# Single changes to a nanobody against the CSON012388 protein

Target, the CSON012388 protein from Nematocera (possibly a single domain of it): MTLDSMALAEKVQAKVHQEYKILAEFKMLQSESIPGLYLIPSAESSFAWFGVIFVRQGLYQDGIFRFLISIPQEFPNTSQPPTVIFQSQVYHPSICPFTGTMDISEAFPKYSSENHLWQIAKYIIYLFEYPDQGKTVNKEAFDAWTENNAEFMAKVKECVKLSIDKLYDPAPTEDKHYIKFDKYDNELHEPVLNEMKNYAEESL

Starting binder, a nanobody (VHH) of 116 residues: QVQLVESGGGLVQPGGRLRLSCAASGFTFEDYSMQWYRQSPGTERELVAAISRFGGYTDYGDSVKGRFTISRDNAKTTVYLEMNSLKPEDTATYYCSALYVLLEYWGRGTQVTVSS

Folding the sequences together gives this model.
């Protein structure tokens, strides 16, 4: 075995270990059984996870918001937390209106081996229940929350309605793990839950 | 196929005005935030103006605030940059970009030269 062959073998092993650690994060998320929040890694890249949150209570109640979790390429050897980016148009003090990025830095200023993706998932739910408790990146939305609640509520209702109106839009990608809904299906949660279970079984 | 095509660049005298256009096709225009960037030789590309995906939020680089205005027409799938009170330091290649989640597209750029 040449030195070039040994270096390649070590690189392949490091990549396999990284993929295994990402799968472990998915298994932990699945075991947490977080109601109303669903994440399925992309078929094209395990570093991108397609997400859907069904908001069950609070100001955003009944919203069905699509998002992506982007895992840093250096994972797990980085203190950079994963990025949460909303595909849905969401009016929220902690979501950037230009990028769709939800700021999670209040809960994850640094990312270590004690931090897990299921904790990020729970934090997303928390910020939809308590929109004023995160880092403010949309000042107009925060000011409306504190100074003109009627205006805030109207814009929230608008984005909730839009999330439902766009639920059956054509997928923006051909990735087979992009979460799709069937408008003739009587239940929205169970098909997504089954897709997560299928992913876990296929990855064993 | 995604395309962003800039137009409206050219040579203009100091104090003059220009209107740049960026015609977009091949994607759902109203879902994207739109940006104008510029780059002069030997410098890094800098943000000139941005317009949000929804809600009409705009942002501008410090050197162009009050002189430049970004707008969008979703029916024509076009973003505009109205440039007033042009200065020699505004001379650059101006690029249109579109951003949606992790998807980012760039135009080829249009040259703006402010000189007497």
């Amino acid at each position: 075995m040449t030195l070039d062959s040994m270096a390649l073998a070590e690189k392949v092993q490091a990549k396999v270990h990284q993929e295994y650690k990402i799968l472990a994060e998915f298994k932990m998320l699945q075991s947490e059984s977080i109601p109303g929040l669903y994440l399925i890694p992309s078929a094209e890249s395990s570093f991108a996870w397609f997400g859907v949150i069904f908001v069950r209570q609070g100001l955003y109640q009944d919203g069905i918001f699509r998002f992506l979790i982007s895992i840093p390429q250096e994972f797990p050897n980085t203190s950079q937390p994963p990025t949460v980016i909303f595909q849905s148009q969401v009016y929220h003090p902690s979501i950037c209106p230009f990028t769709g990025t939800m700021d999670i830095s209040e809960a994850f200023p640094k990312y270590s081996s004690e931090n897990h993706l299921w904790q990020i998932a729970k934090y997303i739910i928390y910020l939809f229940e308590y929109p004023d408790q995160g880092k403010t990146v949309n000042k107009e939305a925060f000011d409306a929350w504190t100074e003109n609640n009627a205006e805030f509520m109207a814009k929230v209702k608008e984005c909730v309605k839009l999330s439902i109106d766009k639920l059956y839009d054509p997928a923006p990608t051909e990735d087979k793990h992009y979460i799709k809904f069937d408008k003739y299906d009587n239940e929205l949660h169970e098909p997504v839950l089954n897709e997560m279970k299928n992913y876990a079984e296929e990855s064993l | 196929q995604v395309q962003l095509v800039e137009s409206g660049g050219g040579l203009v005298q100091p104090g003059g005005r220009l209107r740049l256009s960026c015609a977009a096709s091949g994607f759902t225009f109203e879902d994207y935030s739109m940006q104008w960037y510029r780059q002069s030789p030997g410098t890094e590309r800098e943000l000139v103006a941005a317009i949000s995906r929804f809600g009409g939020y705009t942002d501008y680089g410090d050197s162009v605030k009050g002189r430049f205005t970004i707008s969008r027409d979703n029916a024509k799938t076009t973003v505009y940059l109205e440039m007033n009170s042009l200065k020699p330091e505004d001379t650059a290649t101006y690029y249109c970009s579109a951003l949606y989640v992790l998807l980012e597209y760039w135009g080829r750029g249009t040259q703006v030269t402010v000189s007497s």

The site consists of the target's strand residues L68, I85 and F86, loop residues including Q87, Q89, P97, F98, T99 and N138, and helix residues E140 and K166. The binder's CDR1 and CDR2 gather around target F98, CDR3 reaches target L68, I85, Q87 and T99, and binder D31 forms a salt bridge with target K166.

Residues are numbered sequentially along each chain, not by an antibody scheme. All structures and changes in binding described here are computed, and none is measured in the lab. Each mutant carries one change to the running best, which is initially the starting binder.

## 1. Y57->H

Y57->H in CDR2 makes predicted binding much weaker. The tyrosine lies against target P97, F98, N138 and E140 and hydrogen bonds to the last two. Histidine keeps the bond to E140 and the contact with P97 and F98, but no longer reaches N138. Its smaller, more polar ring probably covers this surface less well. Y57 stays.

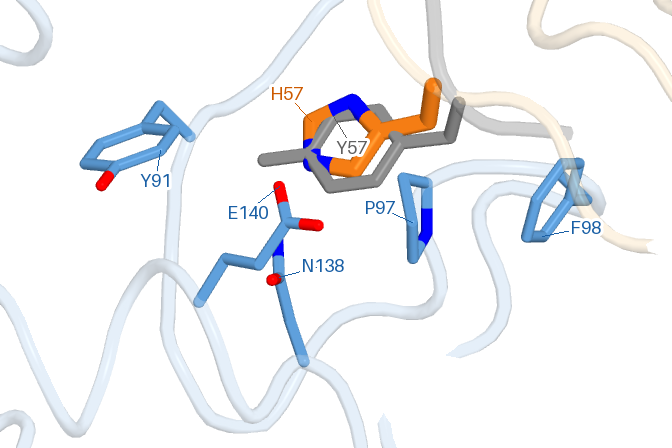
Binder Y57->H near target P97, F98, N138 and E140, with the old side chain in gray, the new one in orange and target residues in blue. Here and below, any dashes link polar atoms that lie close in one sampled model; the discussion ignores those that don't recur across predictions.

## 2. S33->A

With S33->A in CDR1, predicted affinity decreases sharply. The serine touches target F98 and hydrogen bonds to its backbone. Alanine lacks the hydroxyl needed for that bond, a plausible cause of the loss, although the mutant's position on the target is too uncertain for its contacts to be read. The change is dropped.

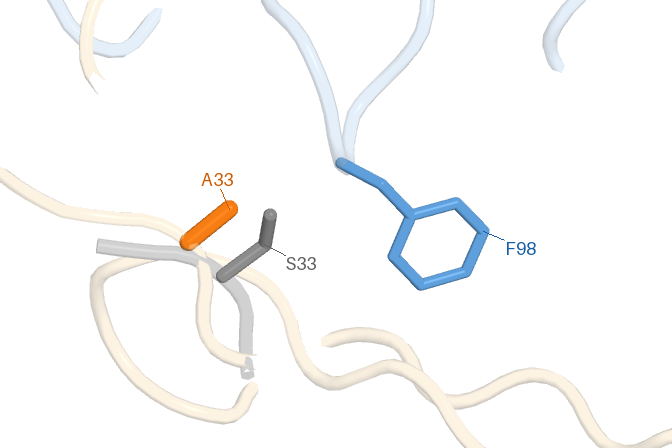
Binder S33->A beside target F98.

## 3. L102->T

The CDR3 change L102->T is predicted to be very damaging. Leucine rests on the hydrophobic target pair L68 and I85, which the shorter, more polar threonine only grazes. Binder Y57 also loses its hydrogen bond to target N138. The strand surface appears to need a longer nonpolar side chain, and L102 is kept.

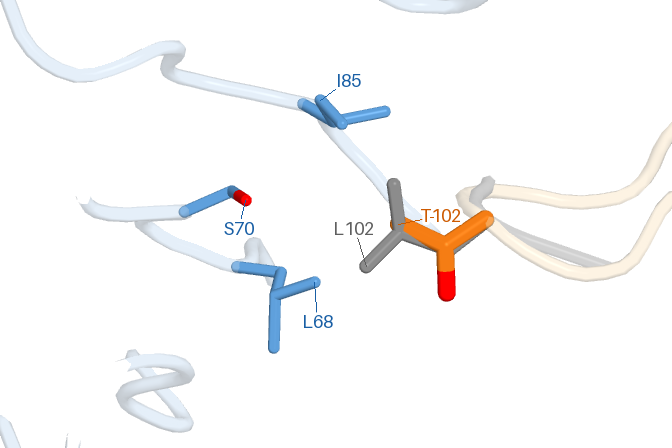
Binder L102->T with target L68, S70 and I85.

## 4. L102->V

The L102->V mutant is expected to be a far weaker binder. No reliable binding arrangement emerges, so it is unclear what remains of leucine's contact with target L68 and I85. Valine is nonpolar but, like threonine, short and branched close to the backbone. Together the two mutants suggest that reach and shape matter here, beyond hydrophobicity alone. Leucine remains.

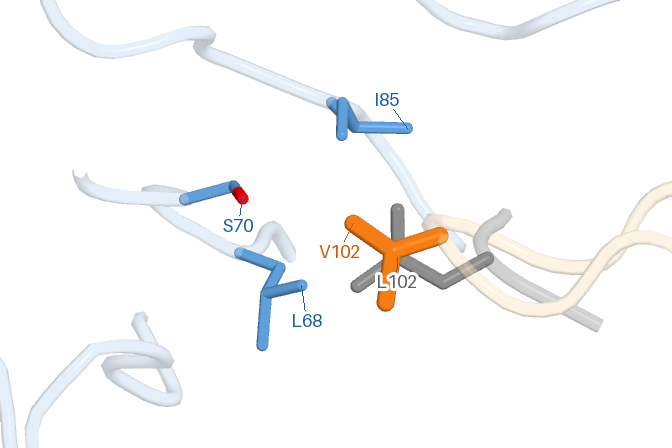
Binder L102->V with target L68, S70 and I85.

## 5. S52->A

Predicted affinity increases with S52->A in CDR2. Both serine and alanine sit against target P97 and F98, so the contacts do not explain the gain. The serine makes no hydrogen bond to the target, and removing its hydroxyl may spare the cost of burying a polar group against two nonpolar rings. This mutant becomes the running best.

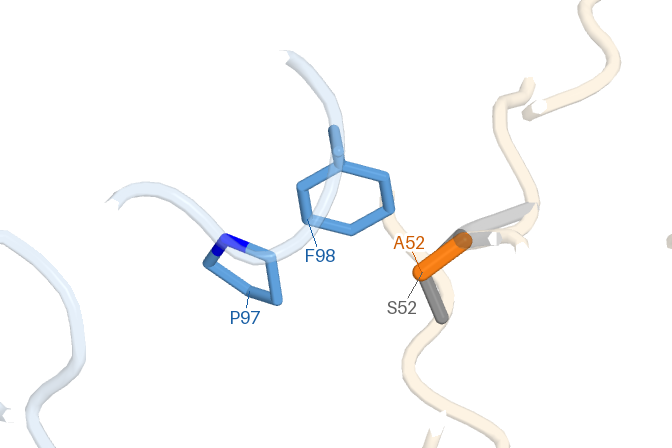
Binder S52->A next to target P97 and F98.

## 6. Y100->V

Y100->V in CDR3 leads to much weaker predicted binding. Tyrosine lies against target Q87 and hydrogen bonds to it, whereas valine makes no consistent contact with the target. A broad ring can cover the glutamine side chain, and valine is probably too short to do so. The running best keeps Y100.

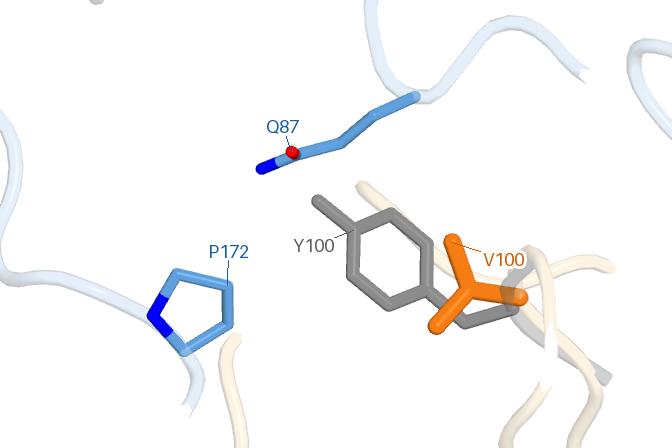
Binder Y100->V with target Q87 and P172.

## 7. A50->V

A large decrease in predicted affinity follows A50->V in CDR2. Either residue touches target F98, but with valine, binder S33 no longer packs against F98 and binder Y57 loses both its packing and its hydrogen bond with target N138. The two extra methyl groups seem to crowd F98 and disturb the surrounding fit. A50 is retained.

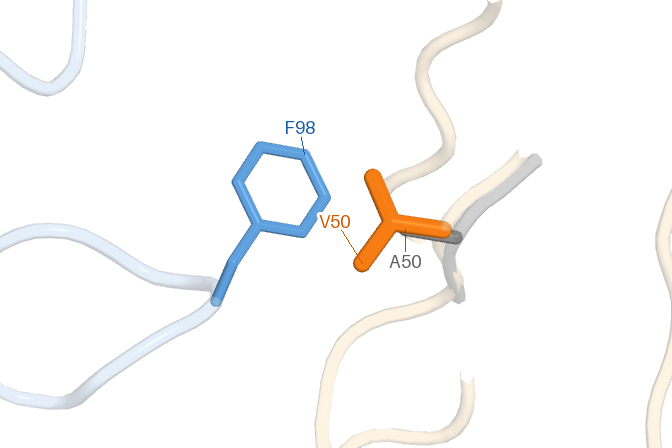
Binder A50->V beside target F98.

## 8. S33->T

S33->T in CDR1 is predicted to be advantageous. Threonine preserves both the hydrogen bond to the backbone of target F98 and the contact with that residue. No new partner appears, but the added methyl group may fill space beside the ring or hold the hydroxyl in a favorable orientation. T33 joins A52 in the running best.

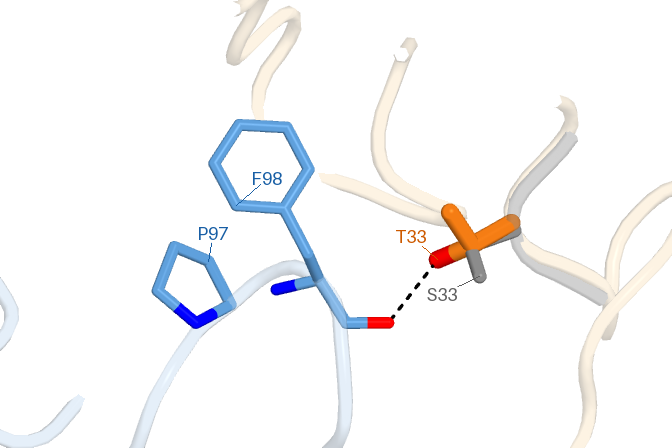
Binder S33->T near target P97 and F98.

## 9. T33->M

For T33->M, predicted binding is far weaker. Methionine still touches target F98 but cannot make threonine's hydrogen bond to its backbone. Binder F54 gains contact with target Y91, while binder R53 loses a bond to the backbone of target S88, and binder Y57 and L99 stop packing against target N138 and T99, respectively. The long side chain probably shifts the interface as well as removing a polar anchor. T33 stays.

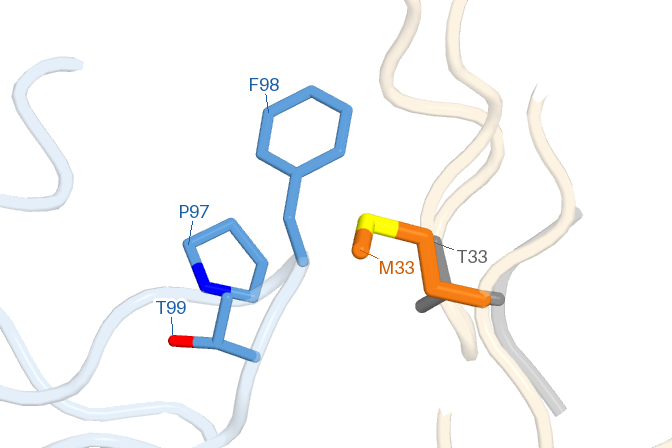
Binder T33->M with target P97, F98 and T99.

## 10. L99->F

Making L99->F in CDR3 greatly decreases predicted affinity. Leucine and phenylalanine both rest on target T99, and the contacts offer no explanation. One possibility is that the larger, rigid ring fits poorly against this loop. The change is not carried forward.

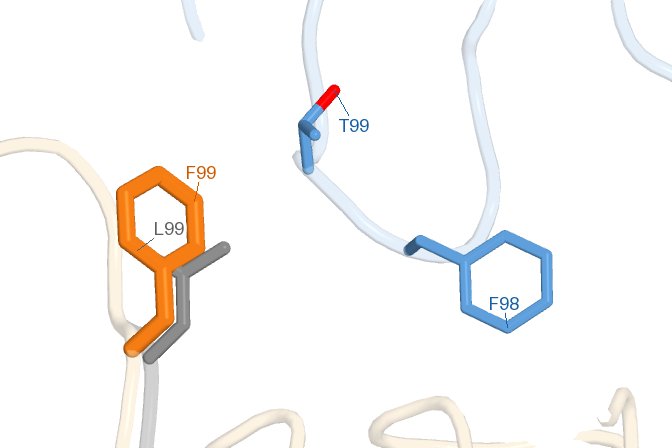
Binder L99->F near target F98 and T99.

## 11. R53->S

The R53->S mutant, changed in CDR2, is expected to be a stronger binder. Arginine hydrogen bonds to the backbone of target F86, Q87 and S88 and leans on Q89. Serine exchanges all of this for a hydrogen bond to Q89. Binder Y100 gains contact with target P172, and binder D31 comes close to the like-charged target D169.

Arginine's bonds may not repay the cost of immobilizing and desolvating a long, charged side chain, and a small residue may let the binder settle differently. The running best now carries T33, A52 and S53.

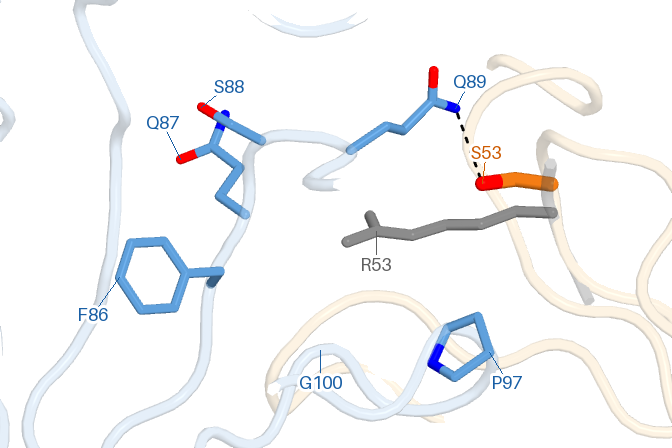
Binder R53->S with target F86, Q87, S88 and Q89.

## 12. F54->Q

F54->Q in CDR2 is predicted to be highly damaging. Phenylalanine covers target Q89, V90 and P97. Glutamine keeps Q89 and reaches target L162, but leaves V90 and P97. A flexible polar side chain is probably a poor substitute for a ring on these nonpolar residues, and F54 is kept.

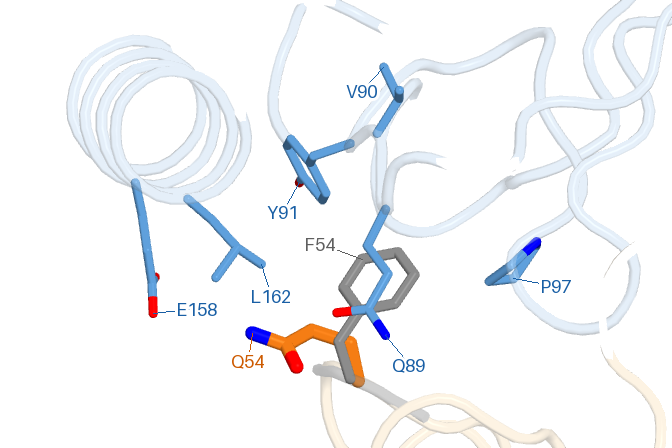
Binder F54->Q among target Q89, V90, P97 and L162.

## 13. Y100->F

Predicted binding is essentially unchanged by Y100->F. Phenylalanine gives up tyrosine's hydrogen bond to target Q87 but still lies against Q87 and P172. Set beside the valine mutant, this suggests that the ring supplies most of what this CDR3 position contributes. With no gain, the running best retains tyrosine.

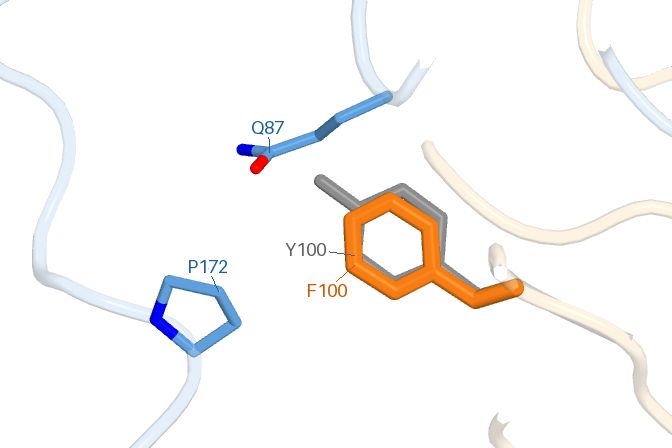
Binder Y100->F with target Q87 and P172.

## 14. T33->Y

With T33->Y, the design is expected to be a much weaker binder. Tyrosine spreads over target P97, F98 and T99, but threonine's hydrogen bond to the F98 backbone is gone, and binder F54 loses contact with target P97. The tyrosine hydroxyl presumably sits too far out to replace the bond. Of the residues tried here, only serine and threonine are seen to make it. T33 remains.

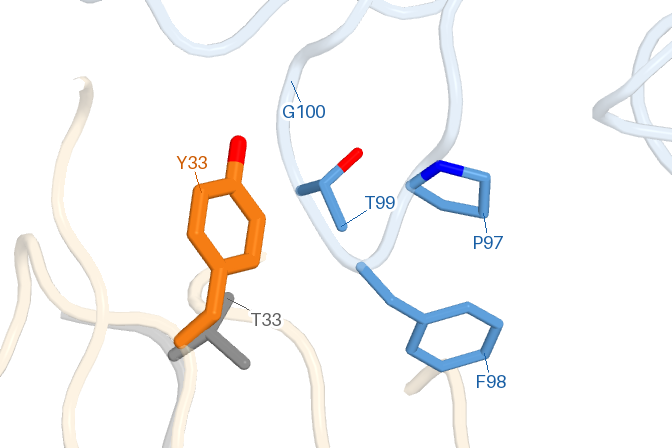
Binder T33->Y against target P97, F98 and T99.

## 15. Y57->F

Y57->F is predicted to be tolerated, with little change in affinity. The hydrogen bonds to target N138 and E140 disappear, yet the ring still contacts both, along with P97 and F98, and adds target Y91. Binder A52 also regains contact with target P97. Since histidine keeps a hydrogen bond and fares much worse, coverage by a six-membered ring appears to matter more than the polar contacts. The running best is unchanged.

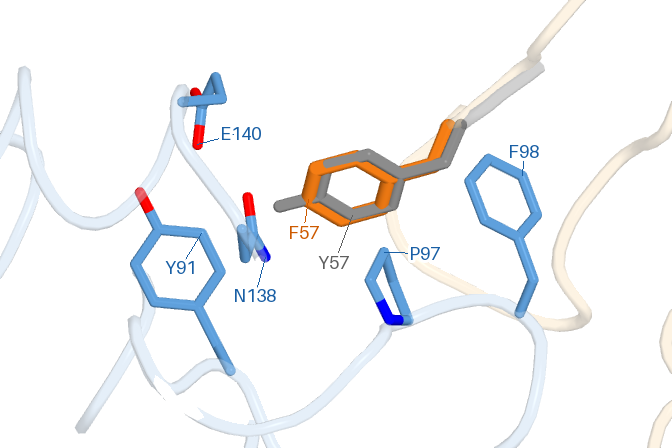
Binder Y57->F among target Y91, P97, F98, N138 and E140.

## 16. V101->M

V101->M in CDR3 leaves predicted affinity about the same. Valine touches target L68, I85 and Q87, and methionine keeps L68 and Q87 while losing I85. The position seems to accept nonpolar side chains of different shapes, perhaps because neighboring binder L102 also covers target I85. The change is not adopted.

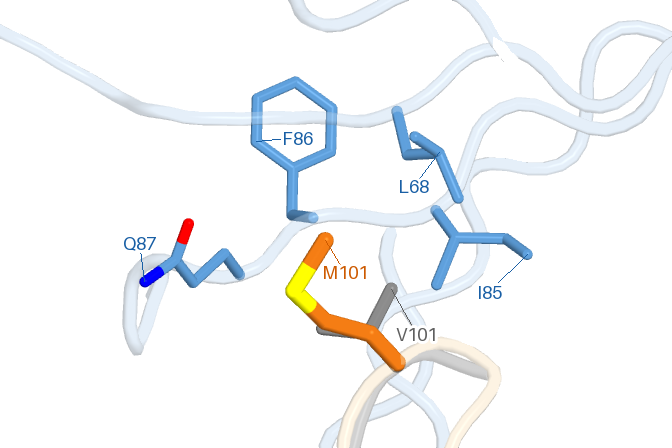
Binder V101->M with target L68, I85 and Q87.

## 17. I51->E

The CDR2 change I51->E has little effect on predicted binding. Isoleucine and glutamate each only brush target F98, and binder A52 picks up contact with target P97. Such marginal involvement may explain why a charge is tolerated, though this says little about the stability of the nanobody's fold. I51 is kept.

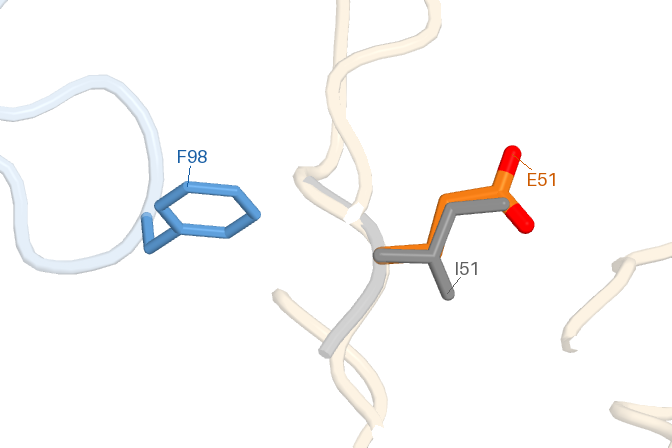
Binder I51->E near target F98.

## 18. L103->W

L103->W in CDR3 is predicted to be roughly neutral. Leucine hardly reaches target P172, whereas tryptophan lies against both P172 and T173. The extra contact brings no clear gain, possibly because it sits at the rim of the site. The running best keeps L103.

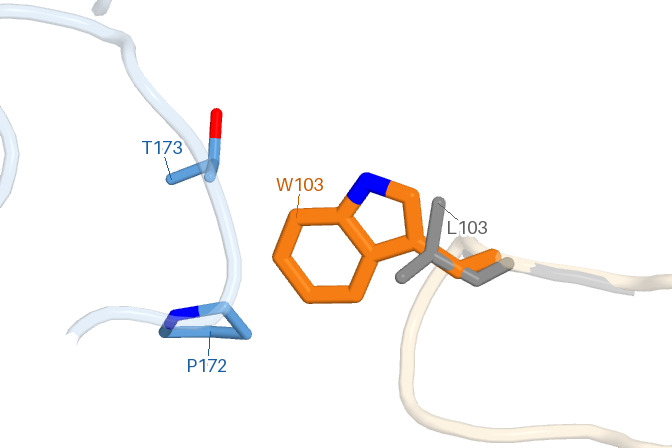
Binder L103->W beside target P172 and T173.

## The final design

The best design overall combines S33->T, S52->A and R53->S. Its predicted binding is much stronger than that of the starting binder, and its interface is modelled with confidence.

Final sequence: QVQLVESGGGLVQPGGRLRLSCAASGFTFEDYTMQWYRQSPGTERELVAAIASFGGYTDYGDSVKGRFTISRDNAKTTVYLEMNSLKPEDTATYYCSALYVLLEYWGRGTQVTVSS

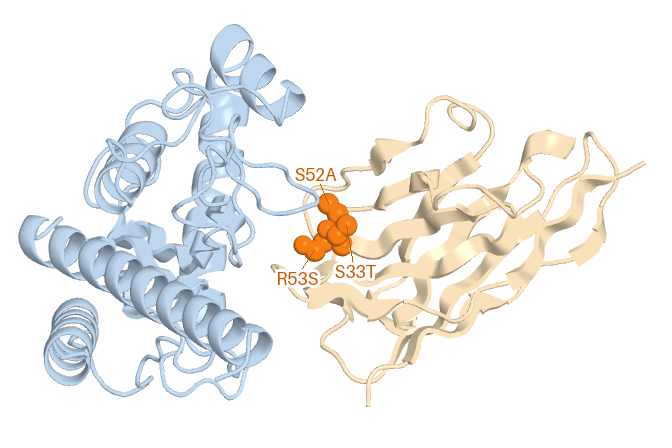
The final complex, with the target in pale blue, the binder in pale orange and the side chains that differ from the start as orange spheres.

## What the target wants from a binder

The predictions favor a close fit of small side chains around target P97 and F98. Binder position 33 does best with a short hydroxyl-bearing residue that bonds to the F98 backbone, threonine ahead of serine. Alanine is preferred to valine at binder position 50 and to serine at 52. At binder position 53, a serine that bonds to target Q89 is favored over arginine.

Around this center, the predictions favor aromatic rings at three binder positions: phenylalanine at 54 over target Q89, V90 and P97, and tyrosine or phenylalanine both at 57, spanning target P97, F98, N138 and E140, and at 100, against target Q87 and P172. Leucine is favored at binder position 102 on target L68 and I85, and at 99 on target T99. Binder positions 51, 101 and 103 tolerate the changes tried. The salt bridge from binder D31 to target K166 persists, but its contribution is untested.

The predictions argue against adding bulk at binder positions 50 and 99, going larger than threonine or removing the hydroxyl at 33, shortening the leucine at 102, and replacing the rings at 54, 57 and 100 with smaller or more polar groups. At this site, they favor well-fitted side chains over simply adding contacts or hydrogen bonds.